Side-chain preferences of a nanobody designed against a bacterial deaminase

The target is a bacterial deaminase with the sequence: MTLTQILTDRAPRPMGPYSQAVRLGDMIFVSGQLPLDERGNLIGSGDIRIQTKAVLENLGTILKEAGSSLEKVAKTTVFLANLDDFVAMNEVYAHMFSSPYPARSTVEVSRFPGHILIEIDCIALA

The starting nanobody, numbered sequentially along its chain, is: QVQLVESGGGSVQAGGSLRLSCAASGVTISDYEMGWFRQAPGKQREFVAAINAADGTTYYADSVKGRFTITRDNAKNTMYLQMDSLKPEDTAVYYCNAVRIDSSGRFLDYWGQGTQVTVSS

The predicted pose of the binder on its target:
Amino acid sequence: MTLTQILTDRAPRPMGPYSQAVRLGDMIFVSGQLPLDERGNLIGSGDIRIQTKAVLENLGTILKEAGSSLEKVAKTTVFLANLDDFVAMNEVYAHMFSSPYPARSTVEVSRFPGHILIEIDCIALA
Amino acid sequence: QVQLVESGGGSVQAGGSLRLSCAASGVTISDYEMGWFRQAPGKQREFVAAINAADGTTYYADSVKGRFTITRDNAKNTMYLQMDSLKPEDTAVYYCNAVRIDSSGRFLDYWGQGTQVTVSS
Repeated sequence: MTLTQILTDRAPRPMGPYSQAVRLGDMIFVSGQLPLDERGNLIGSGDIRIQTKAVLENLGTILKEAGSSLEKVAKTTVFLANLDDFVAMNEVYAHMFSSPYPARSTVEVSRFPGHILIEIDCIALA
Repeated sequence: QVQLVESGGGSVQAGGSLRLSCAASGVTISDYEMGWFRQAPGKQREFVAAINAADGTTYYADSVKGRFTITRDNAKNTMYLQMDSLKPEDTAVYYCNAVRIDSSGRFLDYWGQGTQVTVSS
């Protein structure tokens, strides 16, 4: 098996030594998404609900480029700046997925740059 | 050298008003996502307000919506926070923040030293 790069200009481009996503066989691994538009501008500074939606939309856009969708996500990892945002994040998250829901980890990180509250990565079926 | 210097803090009775200033040097604030954060003793630092670099859209924490107003004056390279209808729970150290992602993907994330706001009941 070989890794195939997935890249779309409709989501934030990689700004370092990583792929936006890679496909390995039947699985797609998507890099952690920040609440940025396709030009790299912050969306919803300080608003967890706006940022969660933006991050999940970025995941969806990247998955669509790979021929997949949020409906095929098997696993997410949610990184929060503050666990007090869990309920508000979860309300938005619940509307973006349906049963069977992805497996999920949610953790608080020590720091994001000041206005960023959330990052999410995922693994999806191709 | 980048410096963000907050001023305008102080003590005020509940219902009163204060205006905070964040004077910046070493950066042009119109290139940065500018924001205010606050930290009460024993609590995590929390978001208060921000102004988006690209389109000037303002964002507010739910606890301050309708009471606080963030503005910037690009000619003076200064950001402001007008705080009206102050409550004791607004008591905190208030920090100015400037963040930007540069063309190499590096986060530029600068903080001021903070200014104390105390609201007595």

Every structure and outcome described here is a computed prediction, and none is a laboratory measurement.

The first mutant carries E33T, Y59M and D102F, and is expected to reduce affinity relative to the starting design. Originally, binder Glu33 lies against target Leu42 and His115 and hydrogen-bonds to Ser45. Binder Tyr59 covers target Gly44 and Ser45, bonding to the glycine's backbone, while binder Asp102 only grazes target Met15. The mutant cannot be placed reliably, so its contacts offer no explanation.

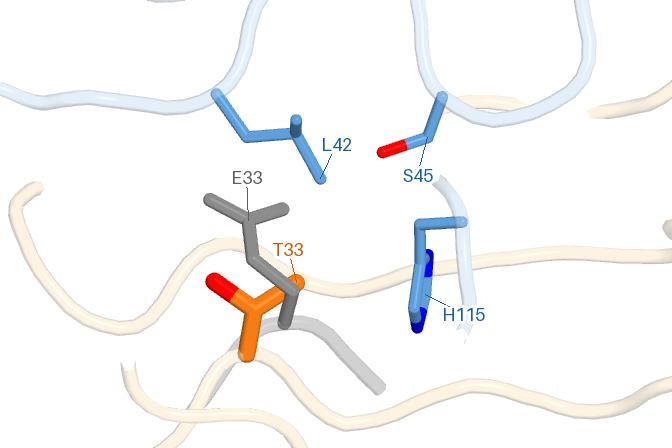
E33T near target Leu42, Ser45 and His115, with the old side chain gray, the new one orange and target residues blue. In every panel, a dashed line is a polar contact in that particular model; the description keeps to bonds found in a majority of the models.

With D102F, S104Q and D109E, computed binding goes up sharply. Binder Ser104 only skims target Met15, whereas the longer glutamine reaches target Tyr18, Gly32 and Glu119, hydrogen-bonding to the tyrosine and the glycine's backbone. Binder Glu109 keeps the aspartate's contact with target Pro113 and adds a salt bridge to Arg111 and a hydrogen bond to the Gly114 backbone. Binder Phe102 remains peripheral. The longer polar side chains probably explain the gain, though neither is tested alone. This mutant becomes the running best.

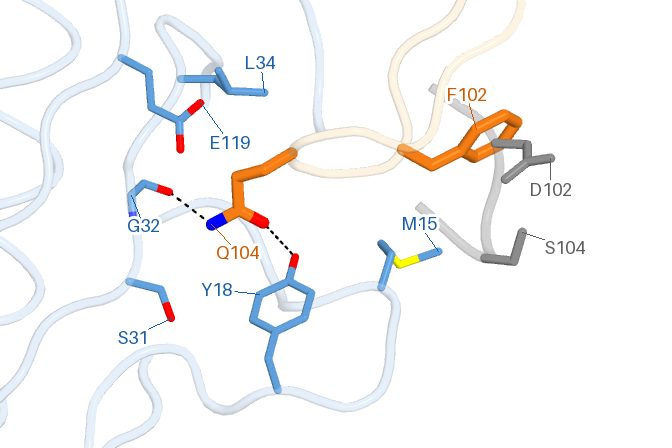
S104Q and D102F near target Met15, Tyr18, Gly32 and Glu119, with the old binder laid onto the new pose.

Combining E33T, Y59S and S103L is expected to reduce affinity. Binder residue 33 loses its hold on target Leu42, and binder Ser59 merely brushes target Ser45, apparently too short to replace the tyrosine. Binder Leu103 retains the serine's contact with target Tyr18 but not Met15.

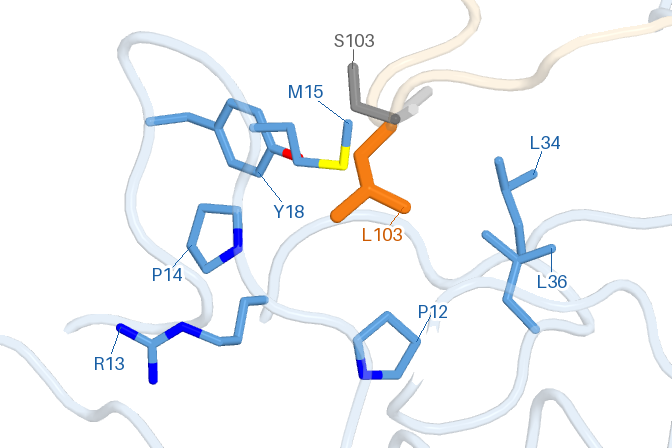
S103L beside target Met15, Tyr18, Leu34 and Leu36.

When E33T is paired with R106L, computed binding goes up. Binder Thr33 rests on target Leu42 without the glutamate's hydrogen bond to its backbone, and binder Leu106, like the arginine, scarcely meets target Met15. Elsewhere, binder Ile101 gains contact with target Leu42 and Pro113, so the benefit may be indirect, through better hydrophobic packing. Both mutations are carried forward.

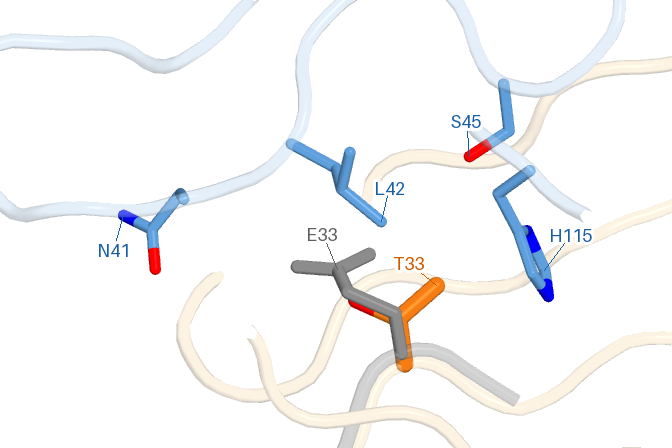
E33T among target Asn41, Leu42, Ser45 and His115.

The mutant with T33I, Y59F and F102L is expected to reduce affinity greatly. Phenylalanine lacks the hydroxyl that binder Tyr59 offers to the backbone of target Gly44, and isoleucine adds bulk beside target Leu42. With no dependable pose, however, the cause remains open.

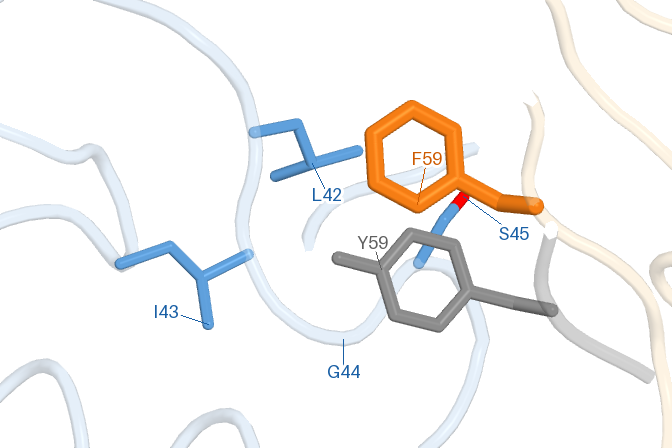
Y59F beside the target loop from Leu42 to Ser45.

S103V and Q104R together send computed binding down. Binder Val103 sits against target Tyr18, which the serine only grazes. Binder Arg104 meets target Phe112 and forms a salt bridge with Glu119, but gives up the glutamine's contact with target Leu34 and its bond to the Gly32 backbone. The charge pair seems not to repay those losses.

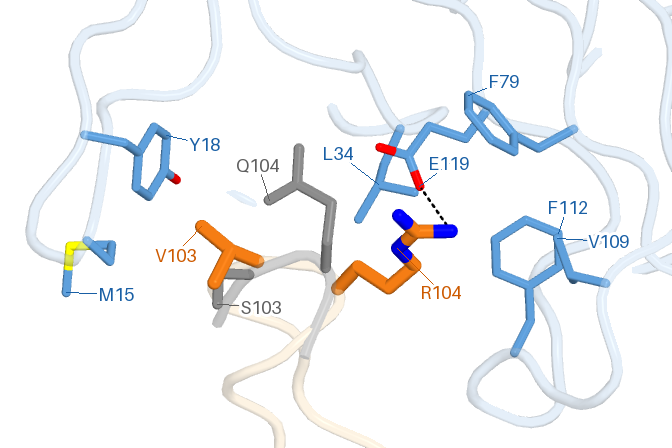
Q104R and S103V with target Tyr18, Leu34, Phe112 and Glu119.

For G35T, N52D and F102W, computed binding goes down steeply. Binder Thr35 engages target Ser45 and His115 as glycine cannot, and binder Trp102 settles on target Met15. Yet binder Asp52 loses the asparagine's hydrogen bond to the backbone of target Leu42, plausibly because a carboxylate cannot donate one. Binder Phe37, Val99 and Ile101 also lose contacts, with target Gly114, His115 and Leu42 respectively.

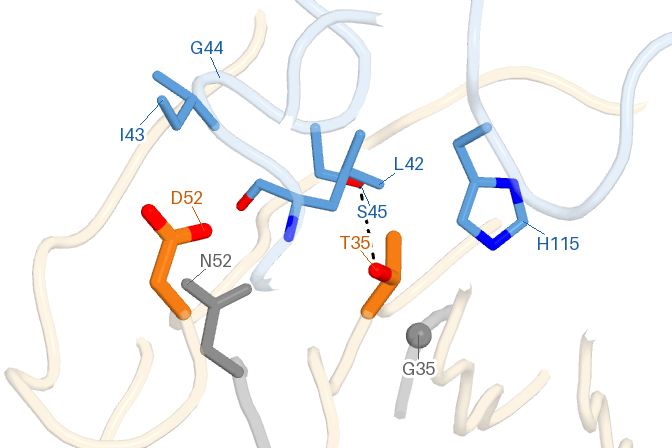
N52D and G35T near target Leu42, Gly44, Ser45 and His115.

Y59W, V99I and F107L are expected to reduce affinity markedly. Binder Trp59 covers target Gly44 and Ser45 and reaches Ile50, but lacks the tyrosine's hydrogen bond and its contact with Ile43. Binder residues 99 and 107 keep their partners, target His115 and Pro113. The damage may lie farther away, as binder Gln104 releases target Gly32 and Glu119 and binder Ile101 leaves target Pro113.

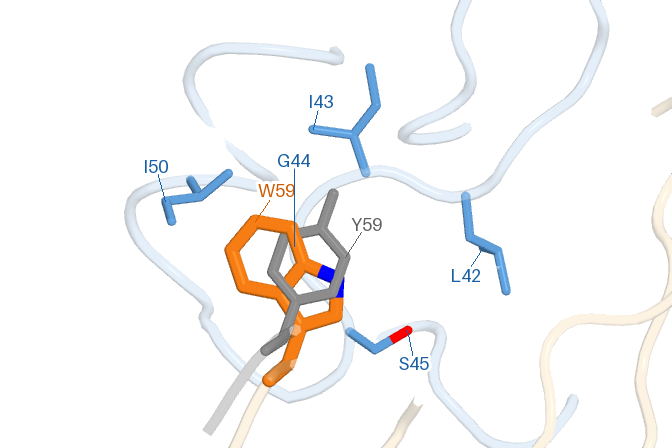
Y59W with target Ile43, Gly44, Ser45 and Ile50.

With V99S and Q104L, computed binding goes down substantially. Binder Ser99 nearly loses target His115, against which the valine rests. Binder Leu104 finds nonpolar partners in target Leu34, Phe112 and Pro113, but its side chain cannot hydrogen-bond to Gly32. Either change could be costly, and binder Ile101 also parts from target Leu42.

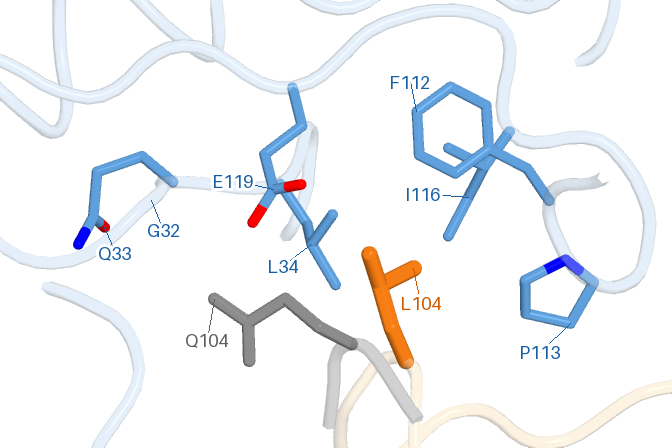
Q104L among target Gly32, Leu34, Phe112, Pro113 and Glu119.

Q104Y with the reversion E109D is expected to reduce affinity strongly. Binder Asp109 preserves the glutamate's contacts and even forms a salt bridge with target Arg111, which the running best now lacks. Suspicion therefore falls on binder Tyr104, which keeps target Glu119 but loses Gly32 and Leu34. Binder Ile101 again separates from target Leu42.

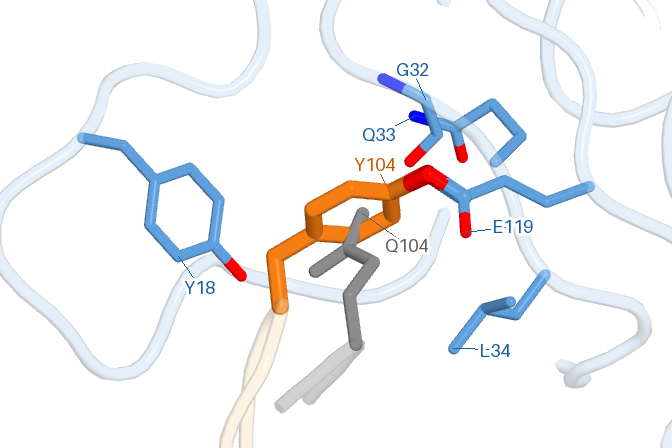
Q104Y near target Tyr18, Gly32, Leu34 and Glu119.

The next mutant has T33V and S103T, and its computed binding goes down. Binder Val33 touches target Leu42 as threonine does, while binder Thr103 replaces the serine's glancing contacts with packing against target Met15 and a hydrogen bond to Tyr18. These contacts do not explain the decline.

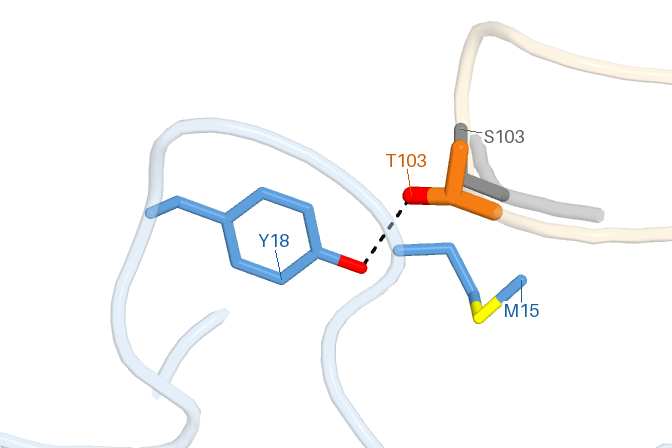
S103T beside target Met15 and Tyr18.

Y59H, S103D and E109R are expected to reduce affinity severely, and no reliable pose emerges. In the running best, binder Glu109 lies on target Pro113 and bonds to the Gly114 backbone. An arginine there might be repelled by target Arg111, although the smaller ring at binder position 59 and the new charge at 103 could also contribute.

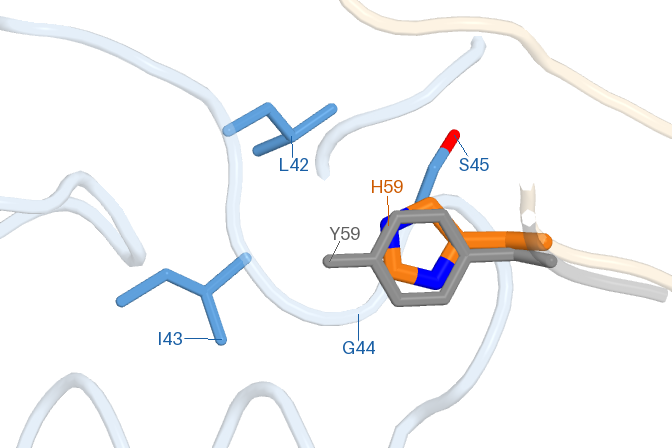
Y59H alongside target Leu42, Ile43, Gly44 and Ser45.

A54I, Y59M and F107W are expected to enhance affinity. Binder Ile54 reaches target Gly40, where alanine only skims Asn41. The flexible binder Met59 gives up the tyrosine's hydrogen bond but lies along the target loop from Leu42 to Ser45. Binder Trp107 spreads over target Arg111, Phe112 and Pro113, whereas phenylalanine meets only the proline. Binder Asn52 also gains packing against target Asn41 and Leu42. Broader coverage seems to outweigh a new like-charge approach between binder Asp55 and target Asp37, and all three mutations enter the running best.

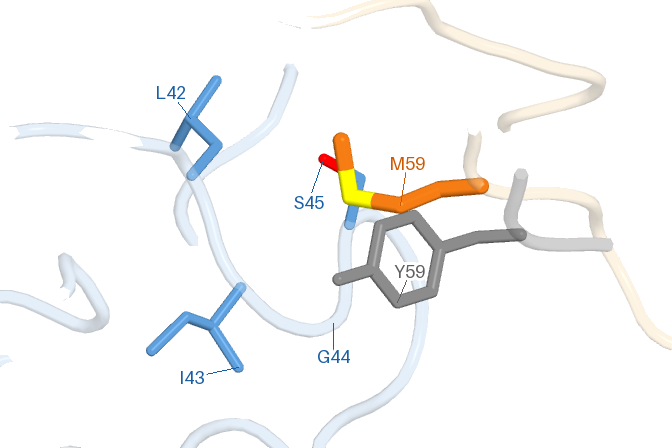
Y59M alongside target Leu42, Ile43, Gly44 and Ser45.

After T33I, D55A and W107R, computed binding goes down sharply, and the binder's position is uncertain. Alanine cannot reproduce binder Asp55's salt bridge to target Arg39 or its side-chain hydrogen bond to Asn41, and binder Arg107 would put positive charge near target Arg111. Both are plausible causes, as is T33I, which also appears in an earlier steep decline.

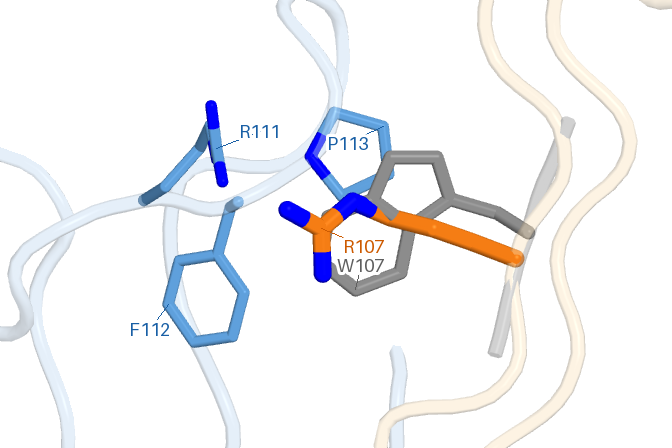
W107R with target Arg111, Phe112 and Pro113.

The pair N97Q and F102I is expected to reduce affinity greatly, leaving no trustworthy pose. In the running best, binder Asn97 hydrogen-bonds to target His115, while binder Phe102 hardly meets target Met15. The longer glutamine may misplace its amide, but an effect of residue 102 on the shape of the binder's CDR3 loop cannot be excluded.

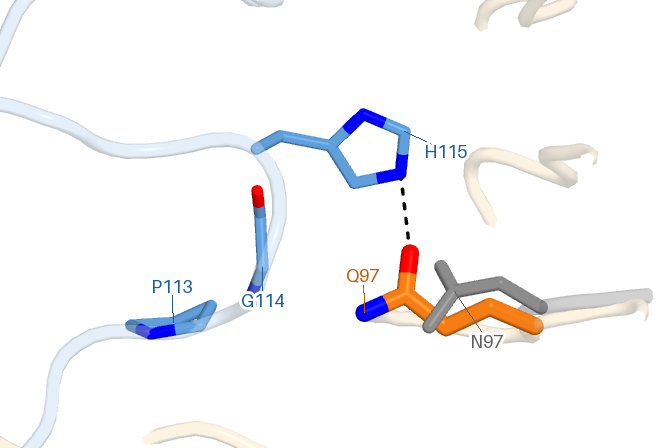
N97Q near target Pro113, Gly114 and His115.

With I54V, D55Y and E109R, computed binding goes down by a wide margin. The new contacts cannot be established. The mutations shorten the side chain facing target Gly40, remove the acidic partner of target Arg39 and reverse a charge near target Arg111, any of which might matter.

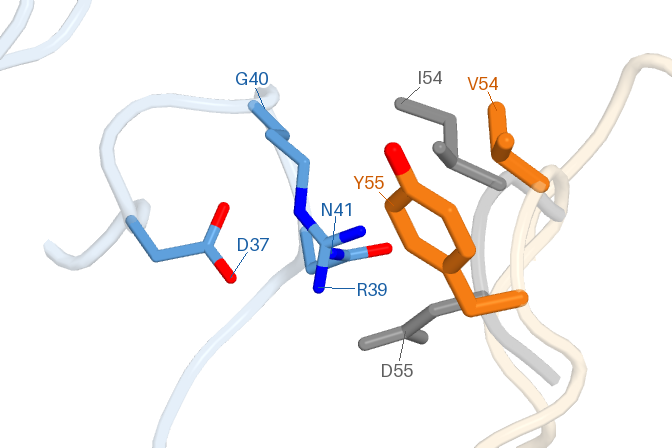
D55Y and I54V near target Asp37, Arg39, Gly40 and Asn41, with the mutant laid onto the earlier design's pose.

A50Y, D55N and F102L are expected to reduce affinity substantially. Binder Tyr50 presses on target Leu42, Ser45 and His115, where alanine makes little contact, but binder Thr33, Met59 and Ile101 all lose target Leu42, suggesting that the ring crowds them out. Binder Asn55 stays on target Asn41 yet forfeits the salt bridge to Arg39, and binder Leu102 remains peripheral.

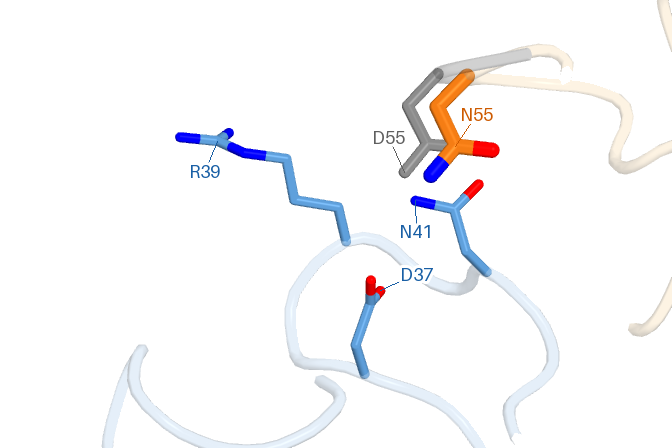
D55N among target Asp37, Arg39 and Asn41.

For G35M, I54F and I101M, computed binding goes down heavily. Binder Met35 reaches target Gly114, and binder residue 54 shifts from target Gly40 to Arg39. Binder Met101 keeps the isoleucine's partners except target Leu42, which binder Thr33 also loses. Binder Phe37 and Phe47 release target His115 and Gly46 respectively, so the added bulk may disturb the central fit.

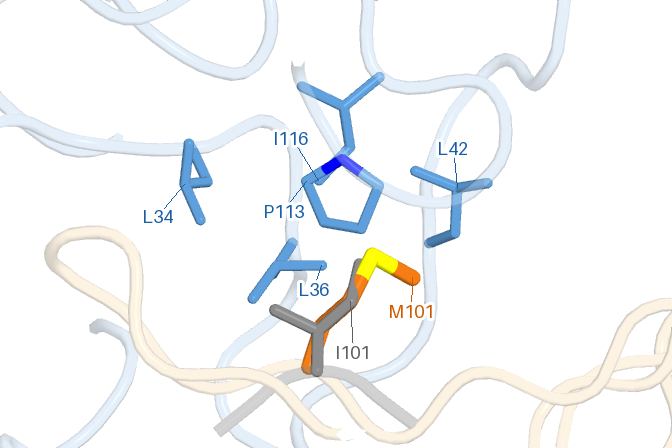
I101M with target Leu36, Leu42, Pro113 and Ile116.

The best design overall carries E33T, A54I, Y59M, D102F, S104Q, R106L, F107W and D109E. Its interface is confidently predicted, and its computed binding is far above that of the starting nanobody.

Its sequence is: QVQLVESGGGSVQAGGSLRLSCAASGVTISDYTMGWFRQAPGKQREFVAAINAIDGTTMYADSVKGRFTITRDNAKNTMYLQMDSLKPEDTAVYYCNAVRIFSQGLWLEYWGQGTQVTVSS

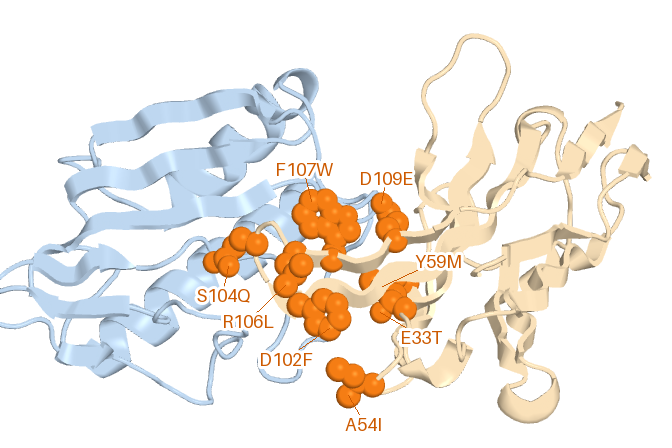
The final complex, with the target pale blue, the binder pale orange and side chains that differ from the start as orange spheres.

The predictions favor a binder that covers two target loops, Arg39 to Gly46 and Arg111 to Ile116. On the first, they favor nonpolar packing from binder Ile54 and Met59, a compact Thr33, an amide at 52 for the backbone of target Leu42, and an acid at binder position 55 for target Arg39. On the second, they favor a broad aromatic at binder position 107, an acid at 109, and Asn97 and Val99 facing target His115. Binder Ile101 and framework Phe47 span both loops, with Phe37 supporting the second. Beside these loops, glutamine at binder position 104 appears to have the length and polarity to bond to the backbone of target Gly32, which serine, arginine, leucine and tyrosine do not achieve.

The predictions disfavor added bulk at binder positions 35 and 50, arginine at 107 or 109, replacement of Ser103, loss of the charge at 55, and changes that draw Ile101 away from target Leu42. Because every mutant combines mutations, each of these preferences remains an inference.